Biochemist: This site on flavodoxin from Ligilactobacillus acidipiscis mixes loop glycines and hydrophobic side chains with charged and polar groups. How does a minibinder cover the greasy parts while satisfying groups that would otherwise bond to water?

The target sequence is: MIAVRYCSKSGNTKKVAKLLGEKLGVEALSVEEPLTGQIDKLYLGGAVHGKMYPELKKFAQELDPSQIGKVFMFGTSGGVFSIKKELMSALKESGVRIGKDAMFLHGFAPKIKSDLNDNQLAEVDKFIEATK

The 93-residue starting binder is: GKEEKALKQMKEDFKALEDFKNKYSREVPAQFKKDKAKAIKDYKKSKGKNALEKLEEDLESAEEDYQENLQNLDNYVKNTSKQILKDFKKALQ

Co-folded model of the target and the binder:
Amino acid sequence: MIAVRYCSKSGNTKKVAKLLGEKLGVEALSVEEPLTGQIDKLYLGGAVHGKMYPELKKFAQELDPSQIGKVFMFGTSGGVFSIKKELMSALKESGVRIGKDAMFLHGFAPKIKSDLNDNQLAEVDKFIEATK
Amino acid sequence: GKEEKALKQMKEDFKALEDFKNKYSREVPAQFKKDKAKAIKDYKKSKGKNALEKLEEDLESAEEDYQENLQNLDNYVKNTSKQILKDFKKALQ
Repeated sequence: MIAVRYCSKSGNTKKVAKLLGEKLGVEALSVEEPLTGQIDKLYLGGAVHGKMYPELKKFAQELDPSQIGKVFMFGTSGGVFSIKKELMSALKESGVRIGKDAMFLHGFAPKIKSDLNDNQLAEVDKFIEATK
Repeated sequence: GKEEKALKQMKEDFKALEDFKNKYSREVPAQFKKDKAKAIKDYKKSKGKNALEKLEEDLESAEEDYQENLQNLDNYVKNTSKQILKDFKKALQ
């Protein structure tokens, strides 16, 4: 089973998570929603705004490695920095397996309409293909 | 007209990209310096056999982050430049 979970305040990561869910055939939900059942692949993402949000950190630290086969990280930022190391550190605390493939998109403005350009859409498709 | 509006938009888009590039060309090396300084500070506070190994790991991690952030900046500038030109061509249609 595949699950997609996100933590987003500005909505940019939510938009990327919803697109991932659409392409993976699952509903993307916030980290406030519990995981149920056995999950082969968890796609877990957040945004950076100076630092990783505490809700995402707590969710990652509390994952059950007997429930989760592998975690693939994703995220968005307005600049070139990311939450990659912070999220990886939190995931290591729970002991889940972390996939080598991750997708961090950069230069996001807090916008709503056609918010991913052609290159970013291609990165999403590559990420999905690499994590099959 | 249509051409003048498209040229104005493209000029504004390249200006915004230039500002982004200038900002992160400064901030990426500045973050690298901060990461190295933190690693050294943590080392000075630590005691025991593994303190030097931790410093080496932290400095290597800072270098990896620096190179990754430079690559992210380069990729973003290249890809955004291409998108700006694509948007300009579409606006002329």

Structural biologist: We can compare mutations, each made on the best design so far. All the structures and binding effects here are computed, not measured.

Biochemist: I need a binder at least as good as the start. Does Tyr24→Gln, in its first helix, clear that bar?

Structural biologist: No, it is predicted to fall far short. Tyr24 lies against the target's Gly79, Val80 and Phe81, and with glutamine the binder cannot be placed reliably. A flexible amide probably covers that loop poorly compared with a ring.

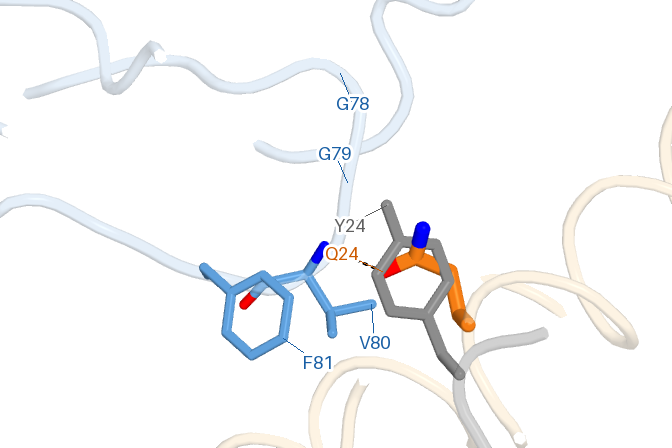
Tyr24→Gln beside target Gly79, Val80 and Phe81, with the old side chain gray, the new one orange and target residues blue. Here and below, any dashes link polar atoms that lie close in one sampled model; a bond that most other predictions lack is treated as absent in the text.

Biochemist: Do Tyr24→Thr, Leu73→His and Tyr76→Gly together compromise recognition?

Structural biologist: Yes, predicted recognition suffers. In the second helix, Leu73 normally meets target Val80, and Tyr76 covers target His106 and Gly107. No dependable complex emerges, perhaps because hydrophobic contact is lost on both helices.

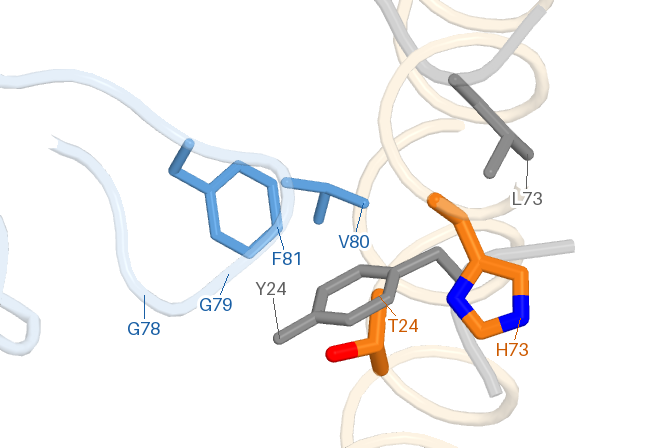
Tyr24→Thr and Leu73→His near the target's Gly78 to Phe81.

Biochemist: Is combining Tyr24→Thr, Ser61→Trp and Asn72→Gln harmful or helpful?

Structural biologist: Very harmful, by prediction. Besides removing the ring, it alters two hydrogen-bonding residues: Ser61 bonds to target Lys85, and Asn72 to target His106 and the Val80 backbone. The new arrangement is uncertain, and the blame cannot be divided.

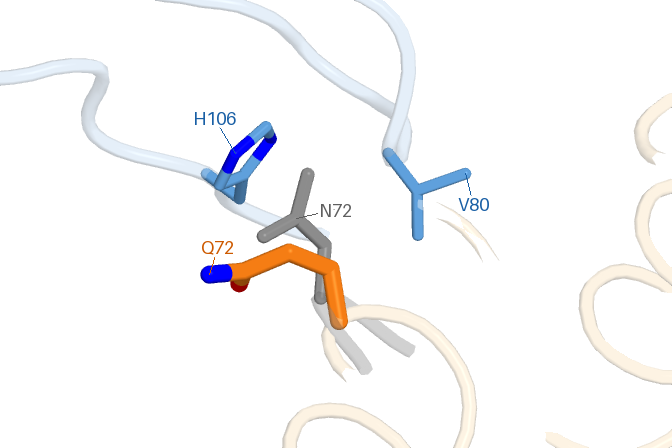
Asn72→Gln beside target Val80 and His106.

Biochemist: Does Tyr24→Leu, with Gly48→Ser and Lys49→Pro in the binder's loop, at least match the start?

Structural biologist: No, it is expected to fall well below, with no clear placement. Leucine may be a poor substitute for a flat ring. Neither loop residue has a lasting target contact beforehand, though proline could disturb the turn.

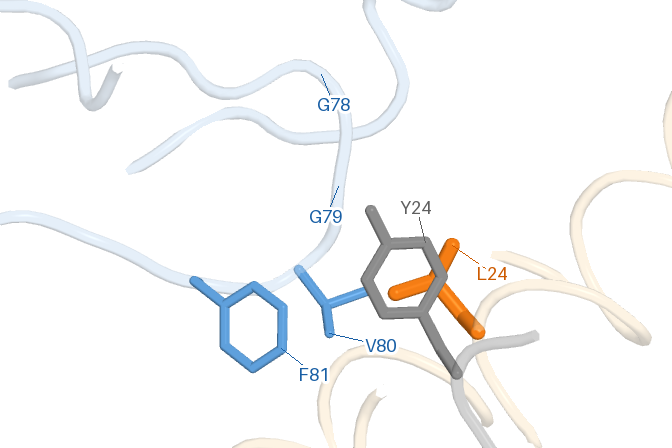
Tyr24→Leu near target Gly79, Val80 and Phe81.

Biochemist: Does Leu73→Pro compromise recognition?

Structural biologist: Yes, severely in the prediction, which finds no convincing fit. Proline replaces a side chain resting on target Val80 and, lacking a backbone NH, probably disrupts the second helix.

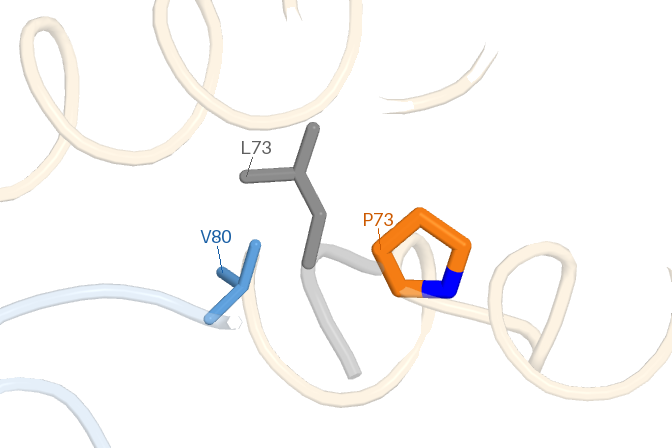
Leu73→Pro near target Val80, with the variant laid onto the earlier design's pose.

Biochemist: Do Phe20→Trp, Tyr24→Trp and Thr80→Ser harm or help?

Structural biologist: They are predicted to help greatly, making this the best design so far. In the first helix, Trp20 keeps phenylalanine's contacts with target Gly79, Val80 and Gly107, reaches Ile112, and hydrogen-bonds to the Gly78 backbone. Its indole has an NH donor that phenylalanine lacks, and glycines leave room for broad rings to approach. Trp24 covers target Gly79 and Phe81, while Ser80 only grazes target Asn117. Binder Asn72 loses its backbone bond to target Val80. Trp20 is a plausible source of the gain, but this step does not isolate it.

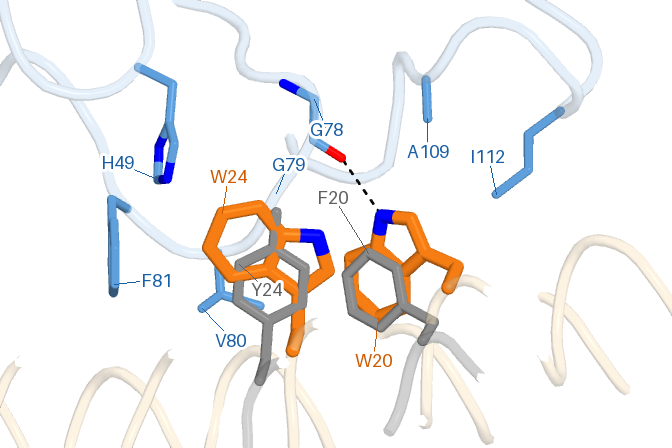
Phe20→Trp and Tyr24→Trp with target Gly78 to Phe81 and Ile112.

Biochemist: With that as the bar, does a variant with Trp20→Phe, Trp24→Gln and Leu85→Phe clear it?

Structural biologist: No, it is computed to miss widely, and its position is unresolved. Binder Leu85 has no stable target contact to lose, so removing both indoles is the likelier cause.

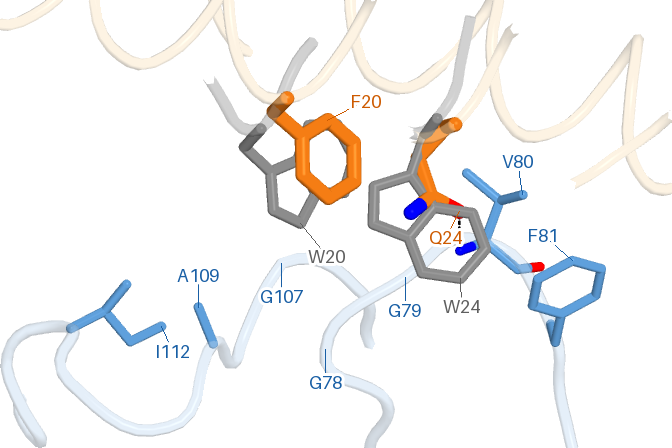
Trp20→Phe and Trp24→Gln with target Gly78 to Phe81, Gly107 and Ile112.

Biochemist: Do Glu27→Met, Asp65→Glu and Tyr76→Thr compromise recognition?

Structural biologist: Yes, modelled recognition weakens. Met27 gains contact with target Phe81, but Glu65 loses aspartate's salt bridge to target Lys85, and Thr76 scarcely reaches target His106 and Gly107. The losses seem to outweigh the gain.

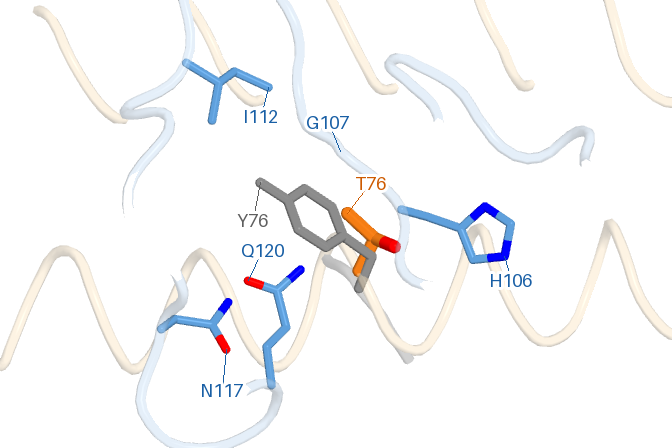
Tyr76→Thr beside target His106 and Gly107.

Biochemist: Is Gly48→Ser alone harmful or helpful?

Structural biologist: Neither, the prediction suggests, and it is not kept. This loop position makes no persistent target contact with either residue.

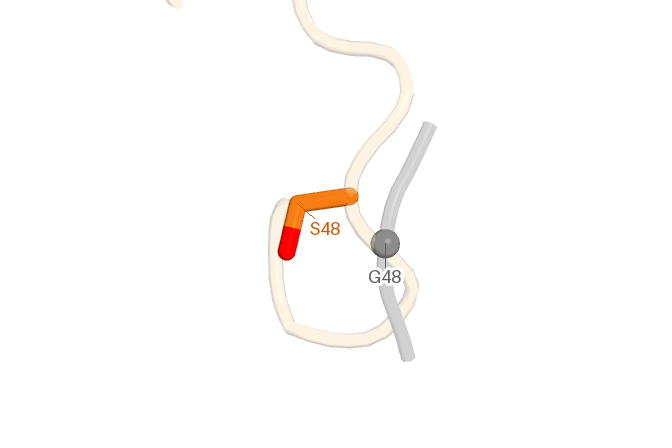
Gly48→Ser, with no target residue close enough to draw.

Biochemist: Does Lys45→Ala hold up against the best design so far?

Structural biologist: Yes, it roughly matches it in predicted binding, though it is not adopted. Neither side chain engages the target from this part of the first helix.

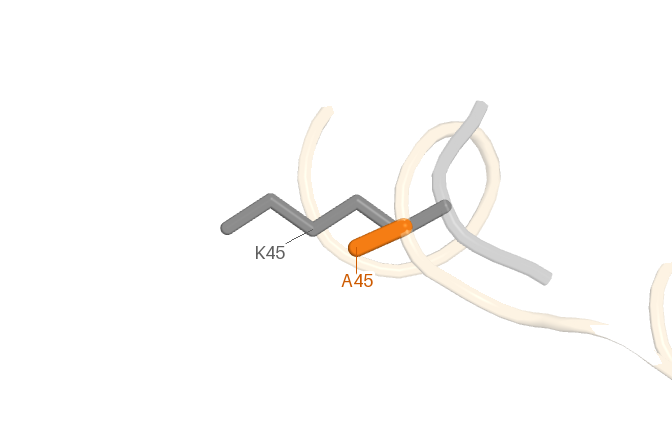
Lys45→Ala, with no target residue near enough to show.

Biochemist: Does Val28→Ala compromise recognition?

Structural biologist: No, predicted recognition improves, and this becomes the best design so far. Val28, in the first helix, only brushes target Val80 and Phe81, and alanine brushes just Val80. Binder Asn72 regains its bond to the target's Val80 backbone, while binder Ala16 eases off target Lys111. The smaller side chain may let its neighbours settle against the loop.

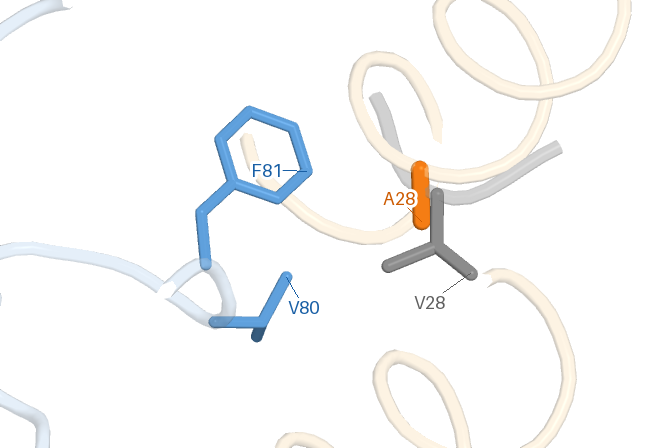
Val28→Ala near target Val80 and Phe81.

Biochemist: On that background, is Tyr76→Thr alone harmful or helpful?

Structural biologist: Harmful, according to the prediction. Threonine hardly reaches target His106 and Gly107, which tyrosine covers, and binder Gln83 loses its packing against target Asp118. The ring's reach appears to matter.

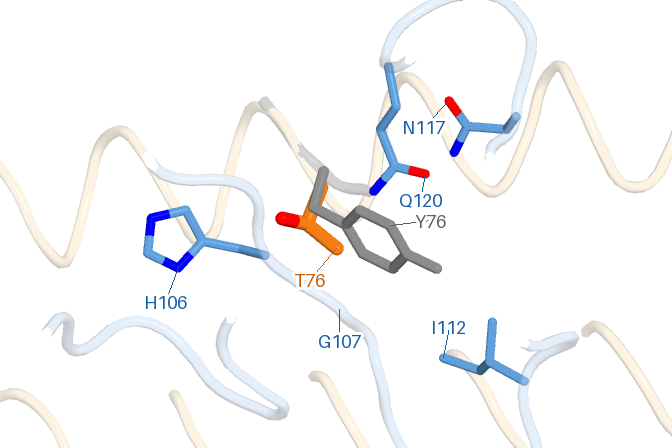
Tyr76→Thr with target His106, Gly107 and Ile112.

Biochemist: Does a variant with Ala16→Glu, Glu27→Lys and Lys86→Gly meet the bar?

Structural biologist: No, predicted binding is far poorer. Binder positions 16 and 27 only skim the target before and after. Gly86 gives up a salt bridge to target Asp118, and binder Asp87 loses one to target Lys113. Binder Lys90 and Gln83 form new bonds to Asp118, apparently without compensating. Glycine might also loosen the helix.

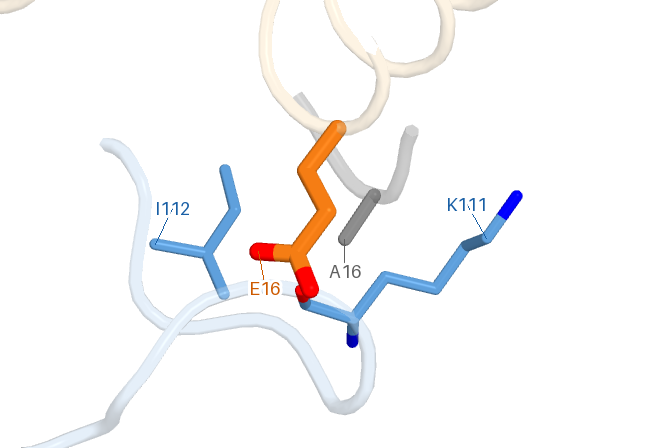
Ala16→Glu near target Lys111 and Ile112.

Biochemist: Does Trp24→Ile compromise recognition?

Structural biologist: Yes, the predicted loss is large, leaving no trustworthy placement. Trp24 here spans target Gly79, Val80 and Phe81. As with leucine earlier, hydrophobicity without a broad aromatic face seems insufficient.

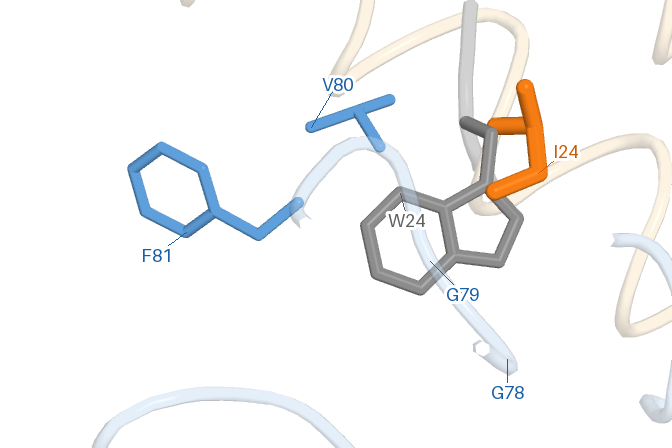
Trp24→Ile beside target Gly79, Val80 and Phe81.

Biochemist: Does Asn72→Thr hurt or help?

Structural biologist: It is expected to hurt badly. Threonine still contacts target Val80 and His106 but hydrogen-bonds to neither, suggesting that the amide's bonds matter beyond filling space. Binder Asp13 also loses its salt bridge to target Lys113, and binder Trp20 its packing against target Gly107.

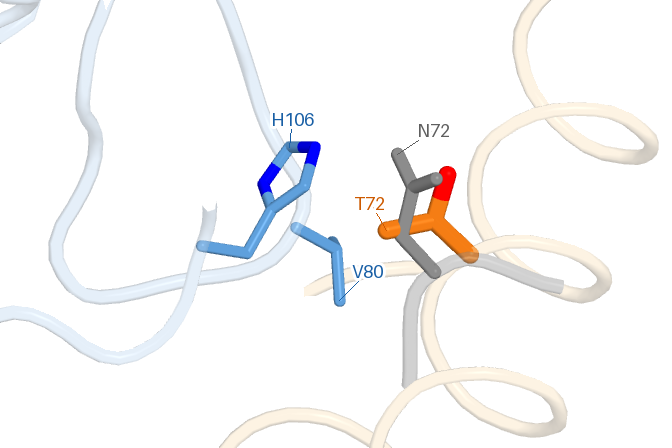
Asn72→Thr beside target Val80 and His106.

Biochemist: Is Trp20→Leu at least as good as the best design so far?

Structural biologist: No, it is predicted to be much worse, with no settled binding arrangement. Leucine's side chain cannot hydrogen-bond to the target's Gly78 backbone, and is probably too small to span target Gly79, Val80, Gly107 and Ile112.

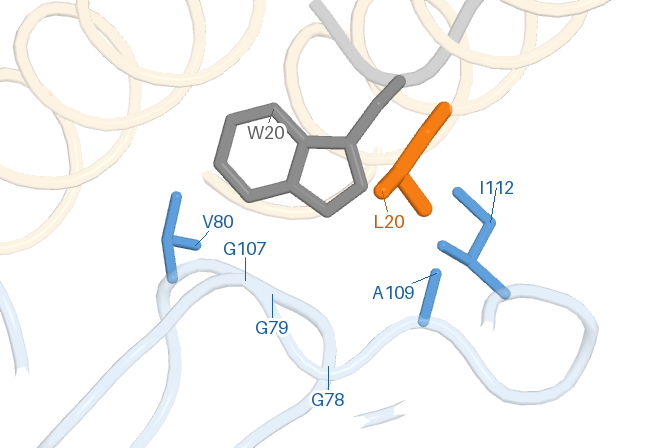
Trp20→Leu with target Gly78 to Val80, Gly107 and Ile112.

Biochemist: Does Asn72→Trp compromise recognition?

Structural biologist: Yes, computed recognition drops sharply, and the complex is ill defined. An indole probably crowds target Val80 and His106 and cannot reproduce asparagine's bonding geometry.

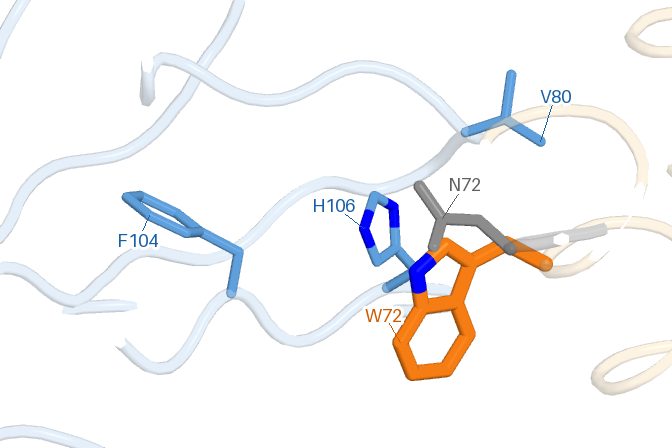
Asn72→Trp near target Val80, Phe104 and His106.

Biochemist: Are Gln31→Val, Asp65→Arg and Gln83→Asn harmful or helpful?

Structural biologist: Strongly harmful, the prediction indicates. Beforehand, Gln31 rests on target Phe81, Asp65 pairs with target Lys85, and Gln83 meets target Asn117 and bonds to the Asp118 backbone. Arginine could repel that lysine, and the shorter side chains may not reach, but without a reliable structure or separate mutations the cause stays open.

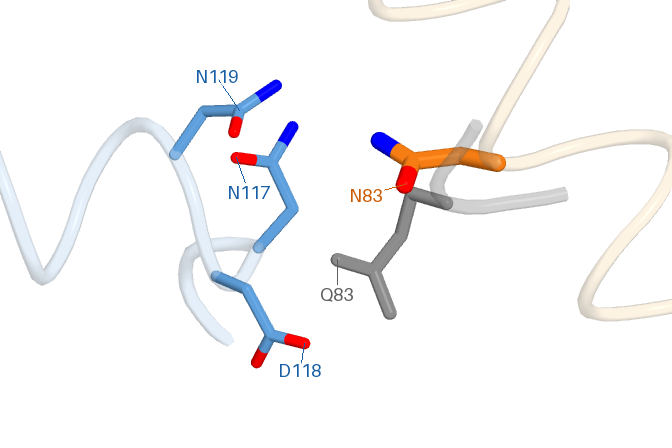
Gln83→Asn near target Asn117, Asp118 and Asn119.

Biochemist: Which design comes out best overall?

Structural biologist: The one carrying Phe20→Trp, Tyr24→Trp, Thr80→Ser and Val28→Ala. It is predicted to bind far better than the start, with a confidently modelled interface.

Its sequence is: GKEEKALKQMKEDFKALEDWKNKWSREAPAQFKKDKAKAIKDYKKSKGKNALEKLEEDLESAEEDYQENLQNLDNYVKNSSKQILKDFKKALQ

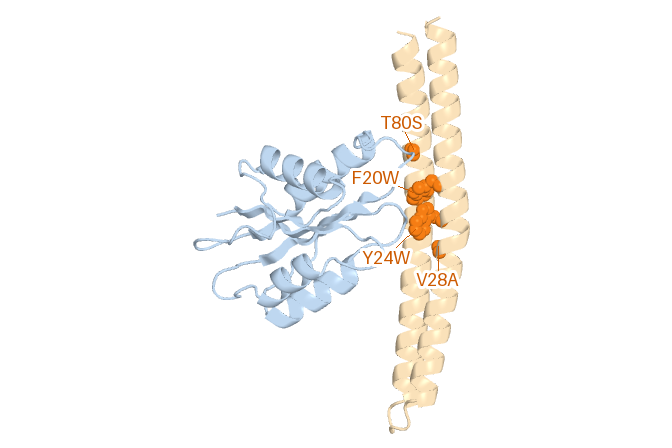
The final complex, with the target pale blue, the binder pale orange and side chains that differ from the start as orange spheres.

Biochemist: So what does this target want from a binder?

Structural biologist: The predictions favor broad aromatic faces against its glycine-containing loops: Trp20 and Trp24 over target Gly79 to Phe81, with Trp20 bonding to the Gly78 backbone, and Tyr76 over target His106 and Gly107. They favor asparagine's compact amide at binder position 72, bonding to target Val80 and His106, with leucine at 73 and a small alanine at 28.

Around that core, the favored design pairs binder Asp65 with target Lys85, Lys86 with target Asp118, and Asp13 and Asp87 with target Lys113, although no step isolates those pairs. The predictions argue against shrinking the aromatics, replacing Asn72 with something smaller or bulkier, and putting proline into the second helix at the interface.